Scientist: Here is the target, an SCP2 domain-containing protein from Rhodococcus: MHVTNSTLAVATARLGALTGETPQAEGFRALGIAVRLVIDDSAHVVSLPPERSEAPDVTVALSSSDIVALADGDLGVVQALTQGRLGAQGPIFAAIGFAHVLTTL

And here is the starting nanobody, numbered sequentially rather than by an antibody scheme: QVQLVESGGGLVQPGGSLRLSCAASGSTSNIIETGWYRQAPGEQRESVASMESNGRTRYADSVKGRFTISRDNAKNTVALQMNSLKPEDTAVYYCHAETVLSGKFYDYWGQGTQVTVSS

Predicted starting complex, target first:
């Protein structure tokens, strides 16, 4: 399977709402966690928030298409978990909380 | 499905240099991080240096400024340049790769290469 640059670019653009003063960024900040996000269909690693890249609390794996699907409402967090589409190293509830934040994008 | 082969270990005097190399083969496009760990006798294995697929590097405090991790994507190799070596750097050094596939994380290890820093 070949991931196009446009899918990765769309996912990355959606993740941009987690920075700054948006309601989505406030929701993410309320979790109080640093996430090492692995966009696993491209093996790209993104640190959220970027300033906490040295000490992530959790590593989360999602495909670029699943990030977009969560943000668009086409994929639910429970569905992602039960279908093995949400990967995690570290506290699983932090990963679940992050996935819920993605649904607010 | 990643195989790792280390080379470059040996005996060196304090203050000397060594360059370790690790060749990766197999499903290398799934690698999200490569790096080096070391284990001295009677101690736990510790991270020395790593490089994420995005190029970000991390170093143990004890090696900062002396060791440099680098990567050659054309040869699928990662190297550790070790300068200003000290007796406390004596250890078996292991190449490590972390991969991801369909939301699952996997760790792969080389067999290790001995580095001995001694007069």
């Amino acid at each position: 399977m070949h991931v196009t640059n446009s899918t990765l670019a769309v996912a990355t653009a959606r993740l941009g709402a987690l920075t700054g003063e948006t309601p989505q960024a406030e929701g993410f900040r309320a979790l109080g966690i640093a996430v090492r996000l692995v966009i696993d269909d491209s093996a790209h690693v993104v640190s959220l928030p970027p300033e906490r890249s040295e000490a992530p609390d959790v590593t989360v794996a999602l495909s670029s298409s699943d990030i977009v699907a969560l943000a668009d409402g086409d994929l639910g967090v429970v569905q992602a978990l039960t279908q093995g589409r949400l990967g995690a190293q570290g506290p699983i509830f932090a990963a679940i909380g992050f996935a819920h934040v993605l649904t607010t994008l | 499905q990643v195989q790792l082969v280390e080379s470059g270990g040996g005996l060196v005097q304090p203050g000397g240099s060594l360059r370790l190399s690790c060749a990766a083969s197999g499903s290398t496009s799934n690698i999200i991080e490569t790096g080096w760990y070391r284990q001295a006798p009677g101690e736990q294995r510790e991270s020395v240096a790593s490089m994420e697929s995005n190029g970000r590097t991390r170093y143990a405090d004890s090696v900062k400024g002396r060791f440099t991790i680098s990567r050659d994507n054309a040869k699928n190799t990662v190297a550790l340049q070790m300068n200003s070596l000290k007796p406390e750097d004596t250890a078996v050094y292991y190449c490590h790769a972390e991969t991801v596939l369909s939301g699952k994380f996997y760790d792969y290890w080389g067999q290790g290469t001995q580095v001995t820093v001694s007069s």

How does it sit?

Colleague: All structures and binding effects here are computed, not measured. The nanobody lies against the target's beta strands. Its Glu33, Glu52 and Glu98 form salt bridges with target Arg36, while Ile32 in CDR1 rests on target Val38, Ala43 and Val45. CDR2 hydrogen-bonds to the backbone of target Ala43 and Val45. In CDR3, Val100 meets target Val38 and Asp40, and Phe105 covers target Thr59, Ala61 and Gln89.

Scientist: What does glycine 103 to arginine do, in CDR3?

Colleague: It is predicted to strengthen binding. Glycine offers just a backbone hydrogen bond to target Asp40. Arginine keeps that, lies along target Ala61, Arg85 and Gly87, and forms salt bridges with Asp40 and Asp66. Its long, positively charged side chain seems well suited to reaching those acids. This mutant becomes the incumbent, the design to beat.

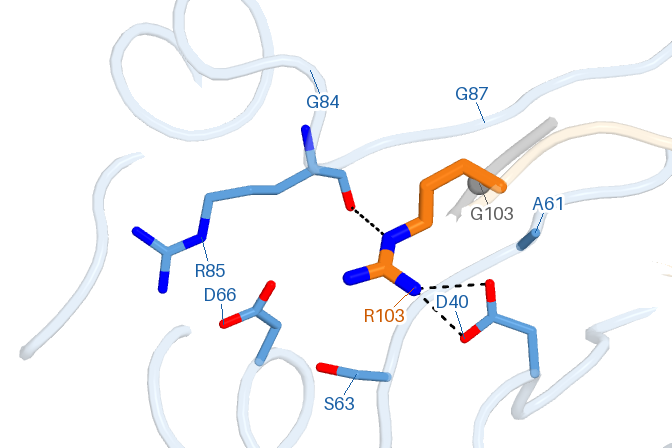
Glycine 103 to arginine near target Asp40, Asp66 and Arg85, with the old side chain gray, the new one orange and target residues blue. These views use one predicted model apiece and draw its polar contacts as dashes; the text goes by what most predictions agree on, which may be fewer bonds.

Scientist: And glutamate 33 to glutamine, in CDR1?

Colleague: It ranks about the same, so the incumbent stays. The salt bridge to target Arg36 dwindles to a glancing contact. Perhaps the binder's Glu52 and Glu98 already satisfy that charge.

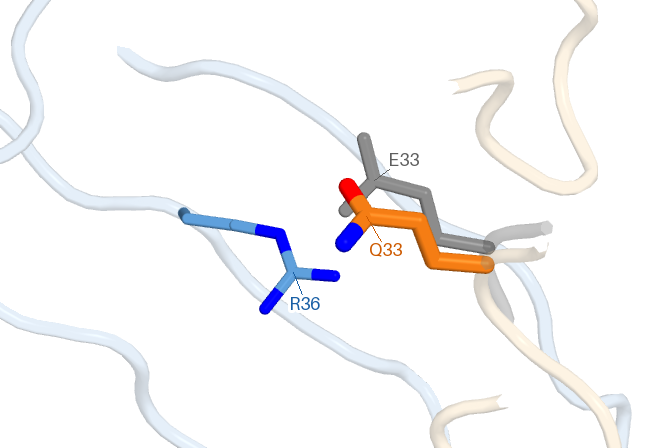
Glutamate 33 to glutamine beside target Arg36.

Scientist: What about serine 29 to tyrosine with isoleucine 32 to proline?

Colleague: That is a much poorer predicted binder. Tyr29 finds no lasting contact, and Pro32 keeps target Val38 but loses Ala43 and Val45. The binder's Arg103 also loses its bridge to target Asp66. Proline may distort CDR1, though either mutation could be responsible.

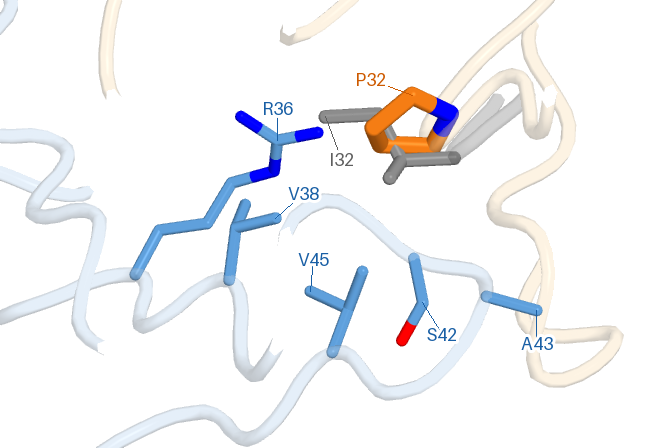
Isoleucine 32 to proline near target Val38, Ala43 and Val45.

Scientist: Arginine 56 to threonine, plus valine 100 to tryptophan?

Colleague: The modelled interaction gets far weaker. In the incumbent, Arg56 in CDR2 hydrogen-bonds to target Ser47, and Val100 fits against target Val38 and Asp40. The mutant has no reliable placement, so its contacts can't be read. Tryptophan may be too bulky, but that is a guess.

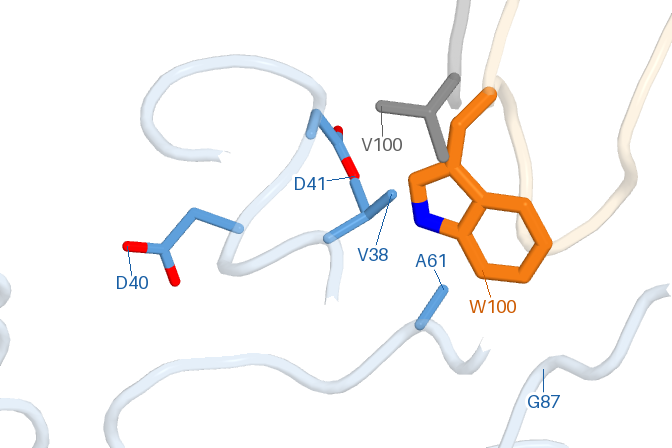
Valine 100 to tryptophan near target Val38 and Asp40.

Scientist: Suppose we change arginine 58 to asparagine and lysine 104 to glycine.

Colleague: That ranks worse. Arg58 in CDR2 hydrogen-bonds to the backbone of target Ser53, and the shorter asparagine does not. Position 104 has no stable contact either way, though glycine could loosen CDR3. The effects can't be separated.

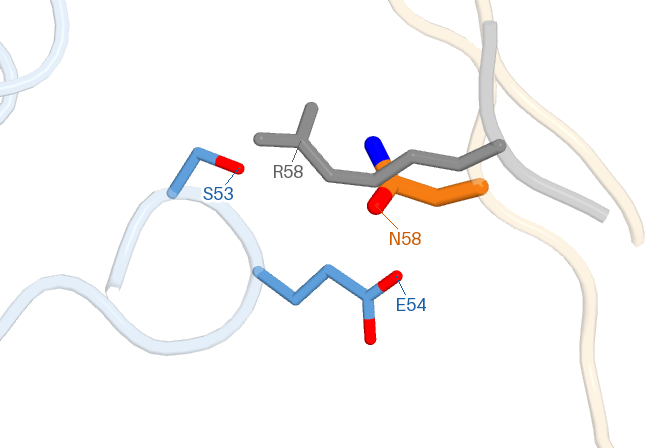
Arginine 58 to asparagine near target Ser53 and Glu54.

Scientist: How about isoleucine 32 to tyrosine, serine 53 to arginine and arginine 58 to serine?

Colleague: Together they are predicted to weaken binding. Tyr32 covers the same target residues as isoleucine. The binder's Arg53 leans on target Ala43 without serine's hydrogen bond, and Ser58 gives up the bond to target Ser53. Those lost bonds are plausible causes.

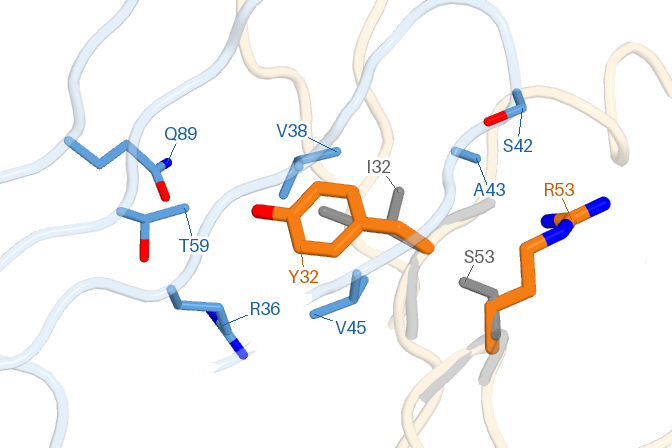
Isoleucine 32 to tyrosine and serine 53 to arginine near target Val38, Ala43 and Val45.

Scientist: Asparagine 30 to tryptophan with phenylalanine 105 to tyrosine?

Colleague: This mutant ranks far worse. Asn30 only grazes target Ala43, whereas tryptophan reaches target His2 and Asp41. Tyr105 keeps target Thr59, Ala61 and Gln89 but loses Val38 and Ala88, which phenylalanine touches in the incumbent. The hydroxyl may suit that partly nonpolar patch badly, or tryptophan may shift the binder.

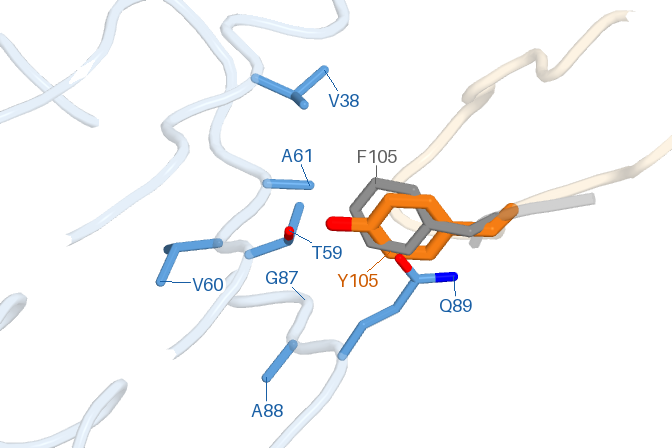
Phenylalanine 105 to tyrosine near target Val38, Thr59, Ala61, Ala88 and Gln89.

Scientist: What if glutamate 33 to glutamine comes with arginine 56 to asparagine and arginine 58 to threonine?

Colleague: The modelled interaction gets stronger. Gln33 again gives up the bridge to target Arg36, Asn56 merely brushes target Ser47 and Ser53, and Thr58 trades its predecessor's hydrogen bond for contact with target Glu54. Meanwhile, the binder's Glu52 gains packing against target Arg36, and its Asn54 against target Val45. Shorter side chains may let CDR2 settle closer, though no single mutation can be credited. All three carry forward in the new incumbent.

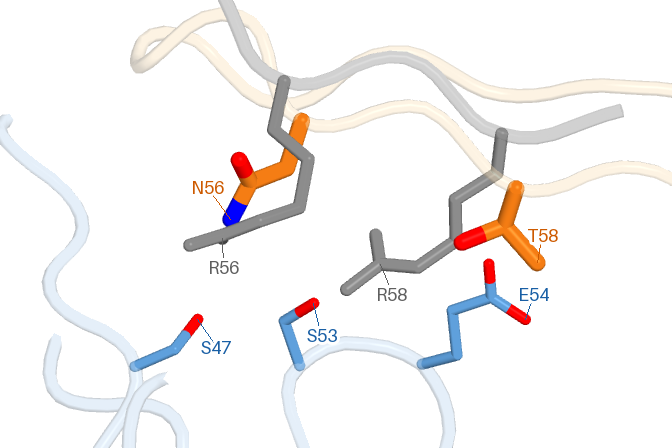
Arginine 56 to asparagine and arginine 58 to threonine near target Ser47, Ser53 and Glu54.

Scientist: Take isoleucine 31 to aspartate, glutamine 33 to glutamate and arginine 103 to lysine.

Colleague: Predicted binding weakens sharply. Positions 31 and 33 hardly meet the target before or after. Lys103 still pairs with target Asp40, but loses the backbone hydrogen bond, the Asp66 bridge and contact with Ala61, Leu86 and Gly87. The binder's Glu52 and Phe105 lose some packing too. Arginine's broad, flat tip may matter beyond its charge, although lysine isn't tested alone.

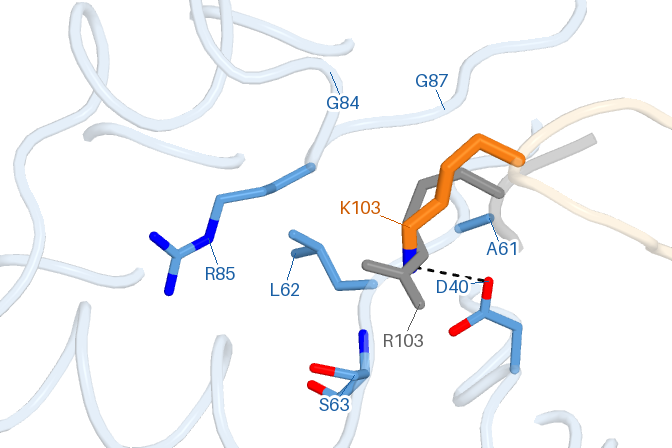
Arginine 103 to lysine near target Asp40, Ala61, Arg85 and Gly87.

Scientist: Glutamate 98 to isoleucine, by itself?

Colleague: It ranks much worse. This CDR3 glutamate forms a salt bridge with target Arg36, and isoleucine makes no persistent contact. Unlike the acid at binder position 33, this one appears hard to spare.

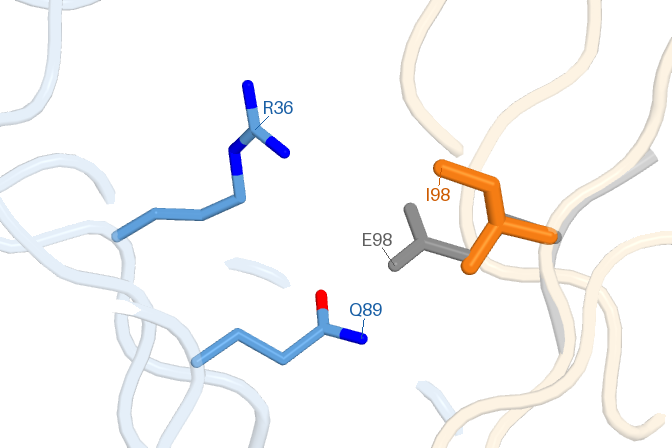
Glutamate 98 to isoleucine near target Arg36 and Gln89.

Scientist: And asparagine 56 to serine?

Colleague: The modelled interaction is essentially unchanged, and we keep asparagine. Its faint contacts with target Ser47 and Ser53 disappear, which suggests they contribute little.

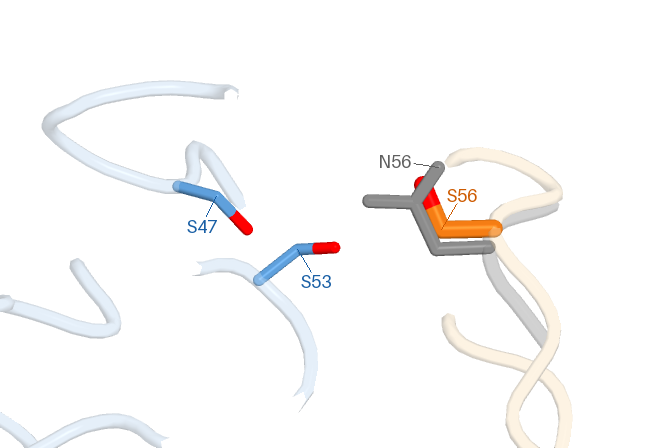
Asparagine 56 to serine near target Ser47 and Ser53.

Scientist: What happens with glutamate 52 to alanine?

Colleague: It is a poorer predicted binder. Alanine loses the packing and the salt bridge with target Arg36, and the binder's Phe105 slips off target Val38. The binder's Gln33 picks up a hydrogen bond to Arg36, but a neutral partner apparently can't replace the charged one.

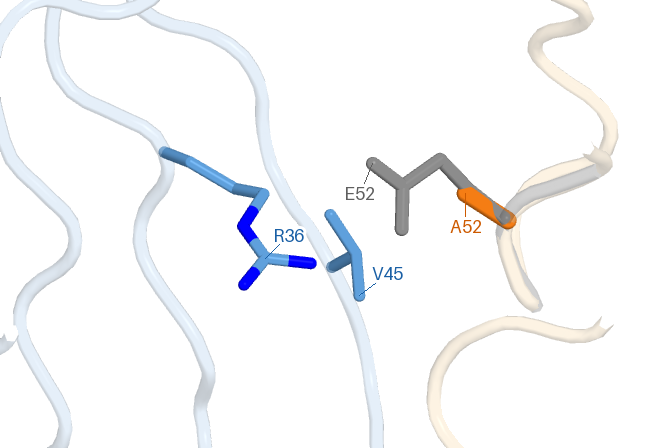
Glutamate 52 to alanine near target Arg36 and Val45.

Scientist: Isoleucine 32 to valine, along with leucine 101 to valine?

Colleague: That ranks better, and both mutations join the incumbent. Val32 keeps target Ala43 but lets go of Val38 and Val45. Val101 just grazes target Asp40, where leucine has no regular contact, and the binder's Phe105 loses target Val38. These contacts don't explain the gain.

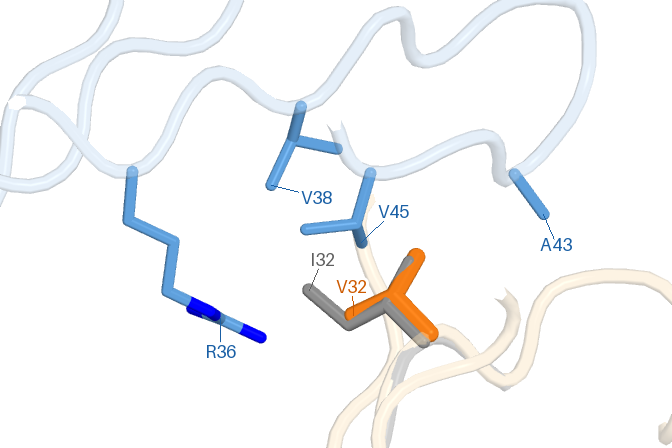
Isoleucine 32 to valine near target Val38, Ala43 and Val45.

Scientist: How do serine 29 to glutamate and asparagine 30 to glutamate fare?

Colleague: The ranking hardly moves, so neither is kept. Both CDR1 positions skim target Ala43 before and after, and the new charges find no partner.

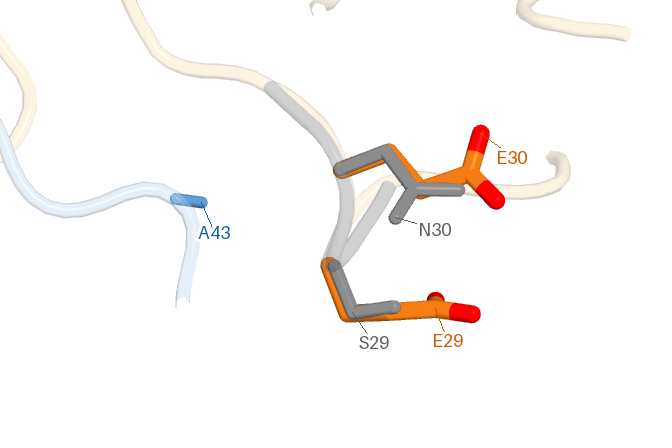
Serine 29 to glutamate and asparagine 30 to glutamate near target Ala43.

Scientist: Serine 102 to glycine with phenylalanine 105 to leucine?

Colleague: The pair is predicted to weaken binding greatly. Position 102 stays at the fringe of target Asp40. Leu105 keeps target Thr59 and Gln89 and gains Val38, but loses Ala61 and Ala88, while the binder's Val100 gains target Ala43. Leucine may cover the strands less well than a flat ring, or glycine may make CDR3 too flexible.

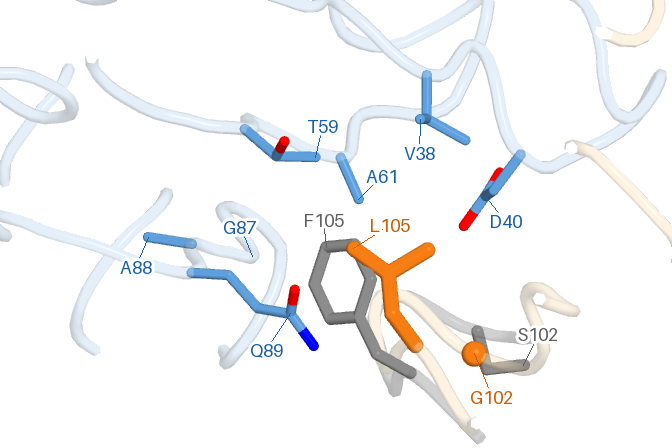
Phenylalanine 105 to leucine and serine 102 to glycine near target Asp40, Thr59, Ala61 and Gln89.

Scientist: What about the binder's serine 53 to tyrosine?

Colleague: The modelled interaction gets much weaker. The ring rests on target Ala43, but serine's hydrogen bond to that backbone is gone, and the binder's Asn54 loses its packing on target Val45. The bulk probably pushes CDR2 away from the strand.

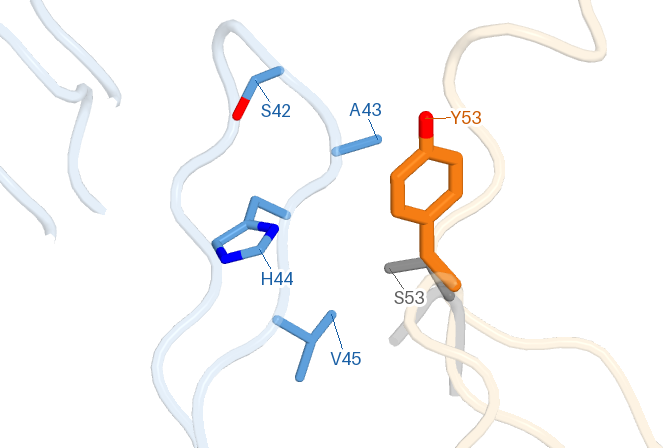
Serine 53 to tyrosine near target Ala43, His44 and Val45.

Scientist: And serine 53 to phenylalanine?

Colleague: It too ranks far worse. The ring touches target Ala43 and His44, but the hydrogen bond is lost, and the binder's Glu52 and Asn54 stop packing against target Val45. Arginine, tyrosine and phenylalanine all forfeit that bond, suggesting the spot needs something small and polar.

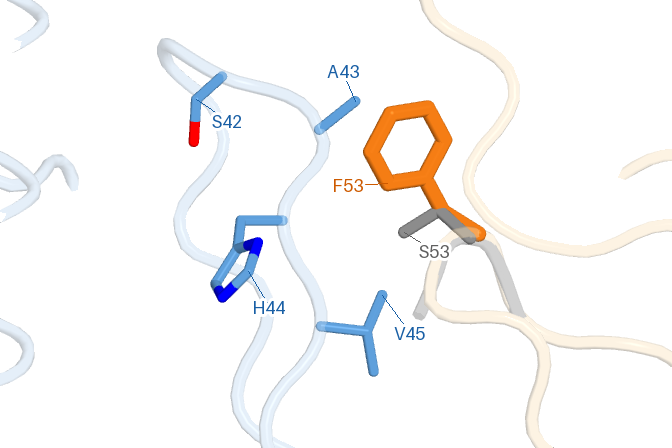
Serine 53 to phenylalanine near target Ala43, His44 and Val45.

Scientist: Serine 29 to histidine?

Colleague: Predicted binding stays about level, and the incumbent stands. Either side chain scarcely reaches target Ala43, consistent with a position outside the main interface.

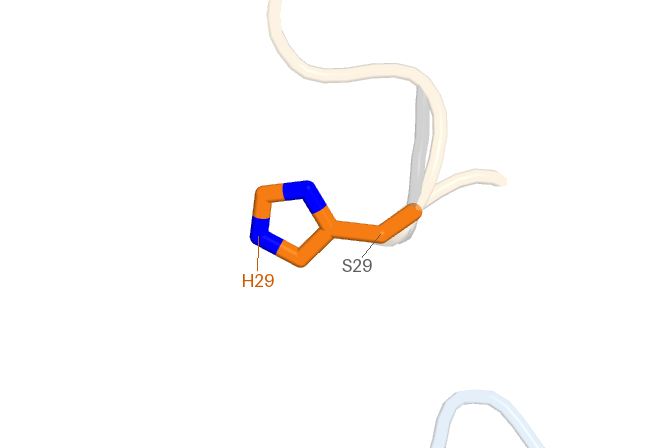
Serine 29 to histidine, with no target residue close enough to be drawn.

Scientist: Which design comes out best overall?

Colleague: The one carrying Val32, Gln33, Asn56, Thr58, Val101 and Arg103. It is a far better predicted binder than the start, with a confidently modelled interface in which Asn56 hydrogen-bonds to target Ser47. Its sequence is: QVQLVESGGGLVQPGGSLRLSCAASGSTSNIVQTGWYRQAPGEQRESVASMESNGNTTYADSVKGRFTISRDNAKNTVALQMNSLKPEDTAVYYCHAETVVSRKFYDYWGQGTQVTVSS

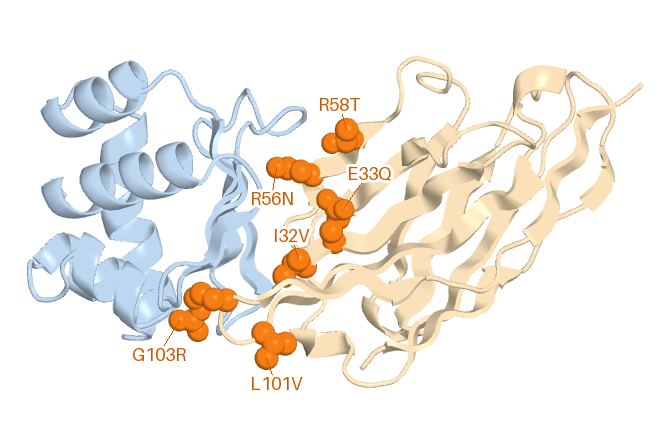
The final complex, with the target pale blue, the binder pale orange and side chains that differ from the start as orange spheres.

Scientist: So what does this target want from a binder?

Colleague: The predictions favor arginine at binder position 103, bridging target Asp40 and Asp66, and glutamates at 52 and 98 to pair with target Arg36. They favor the binder's small Ser53 and Asn54 bonding to the backbone of target Ala43 and Val45. Less certainly, since these positions change only alongside others, they favor phenylalanine at 105 over the target's strands, compact nonpolar residues at 32 and 100, and shorter polar ones at 56 and 58. Binder positions 29 and 33 tolerate the single swaps tried. Avoid bulk at 53 and losing the acid at 52 or 98, and be wary of proline at 32, tryptophan at 100 and lysine at 103.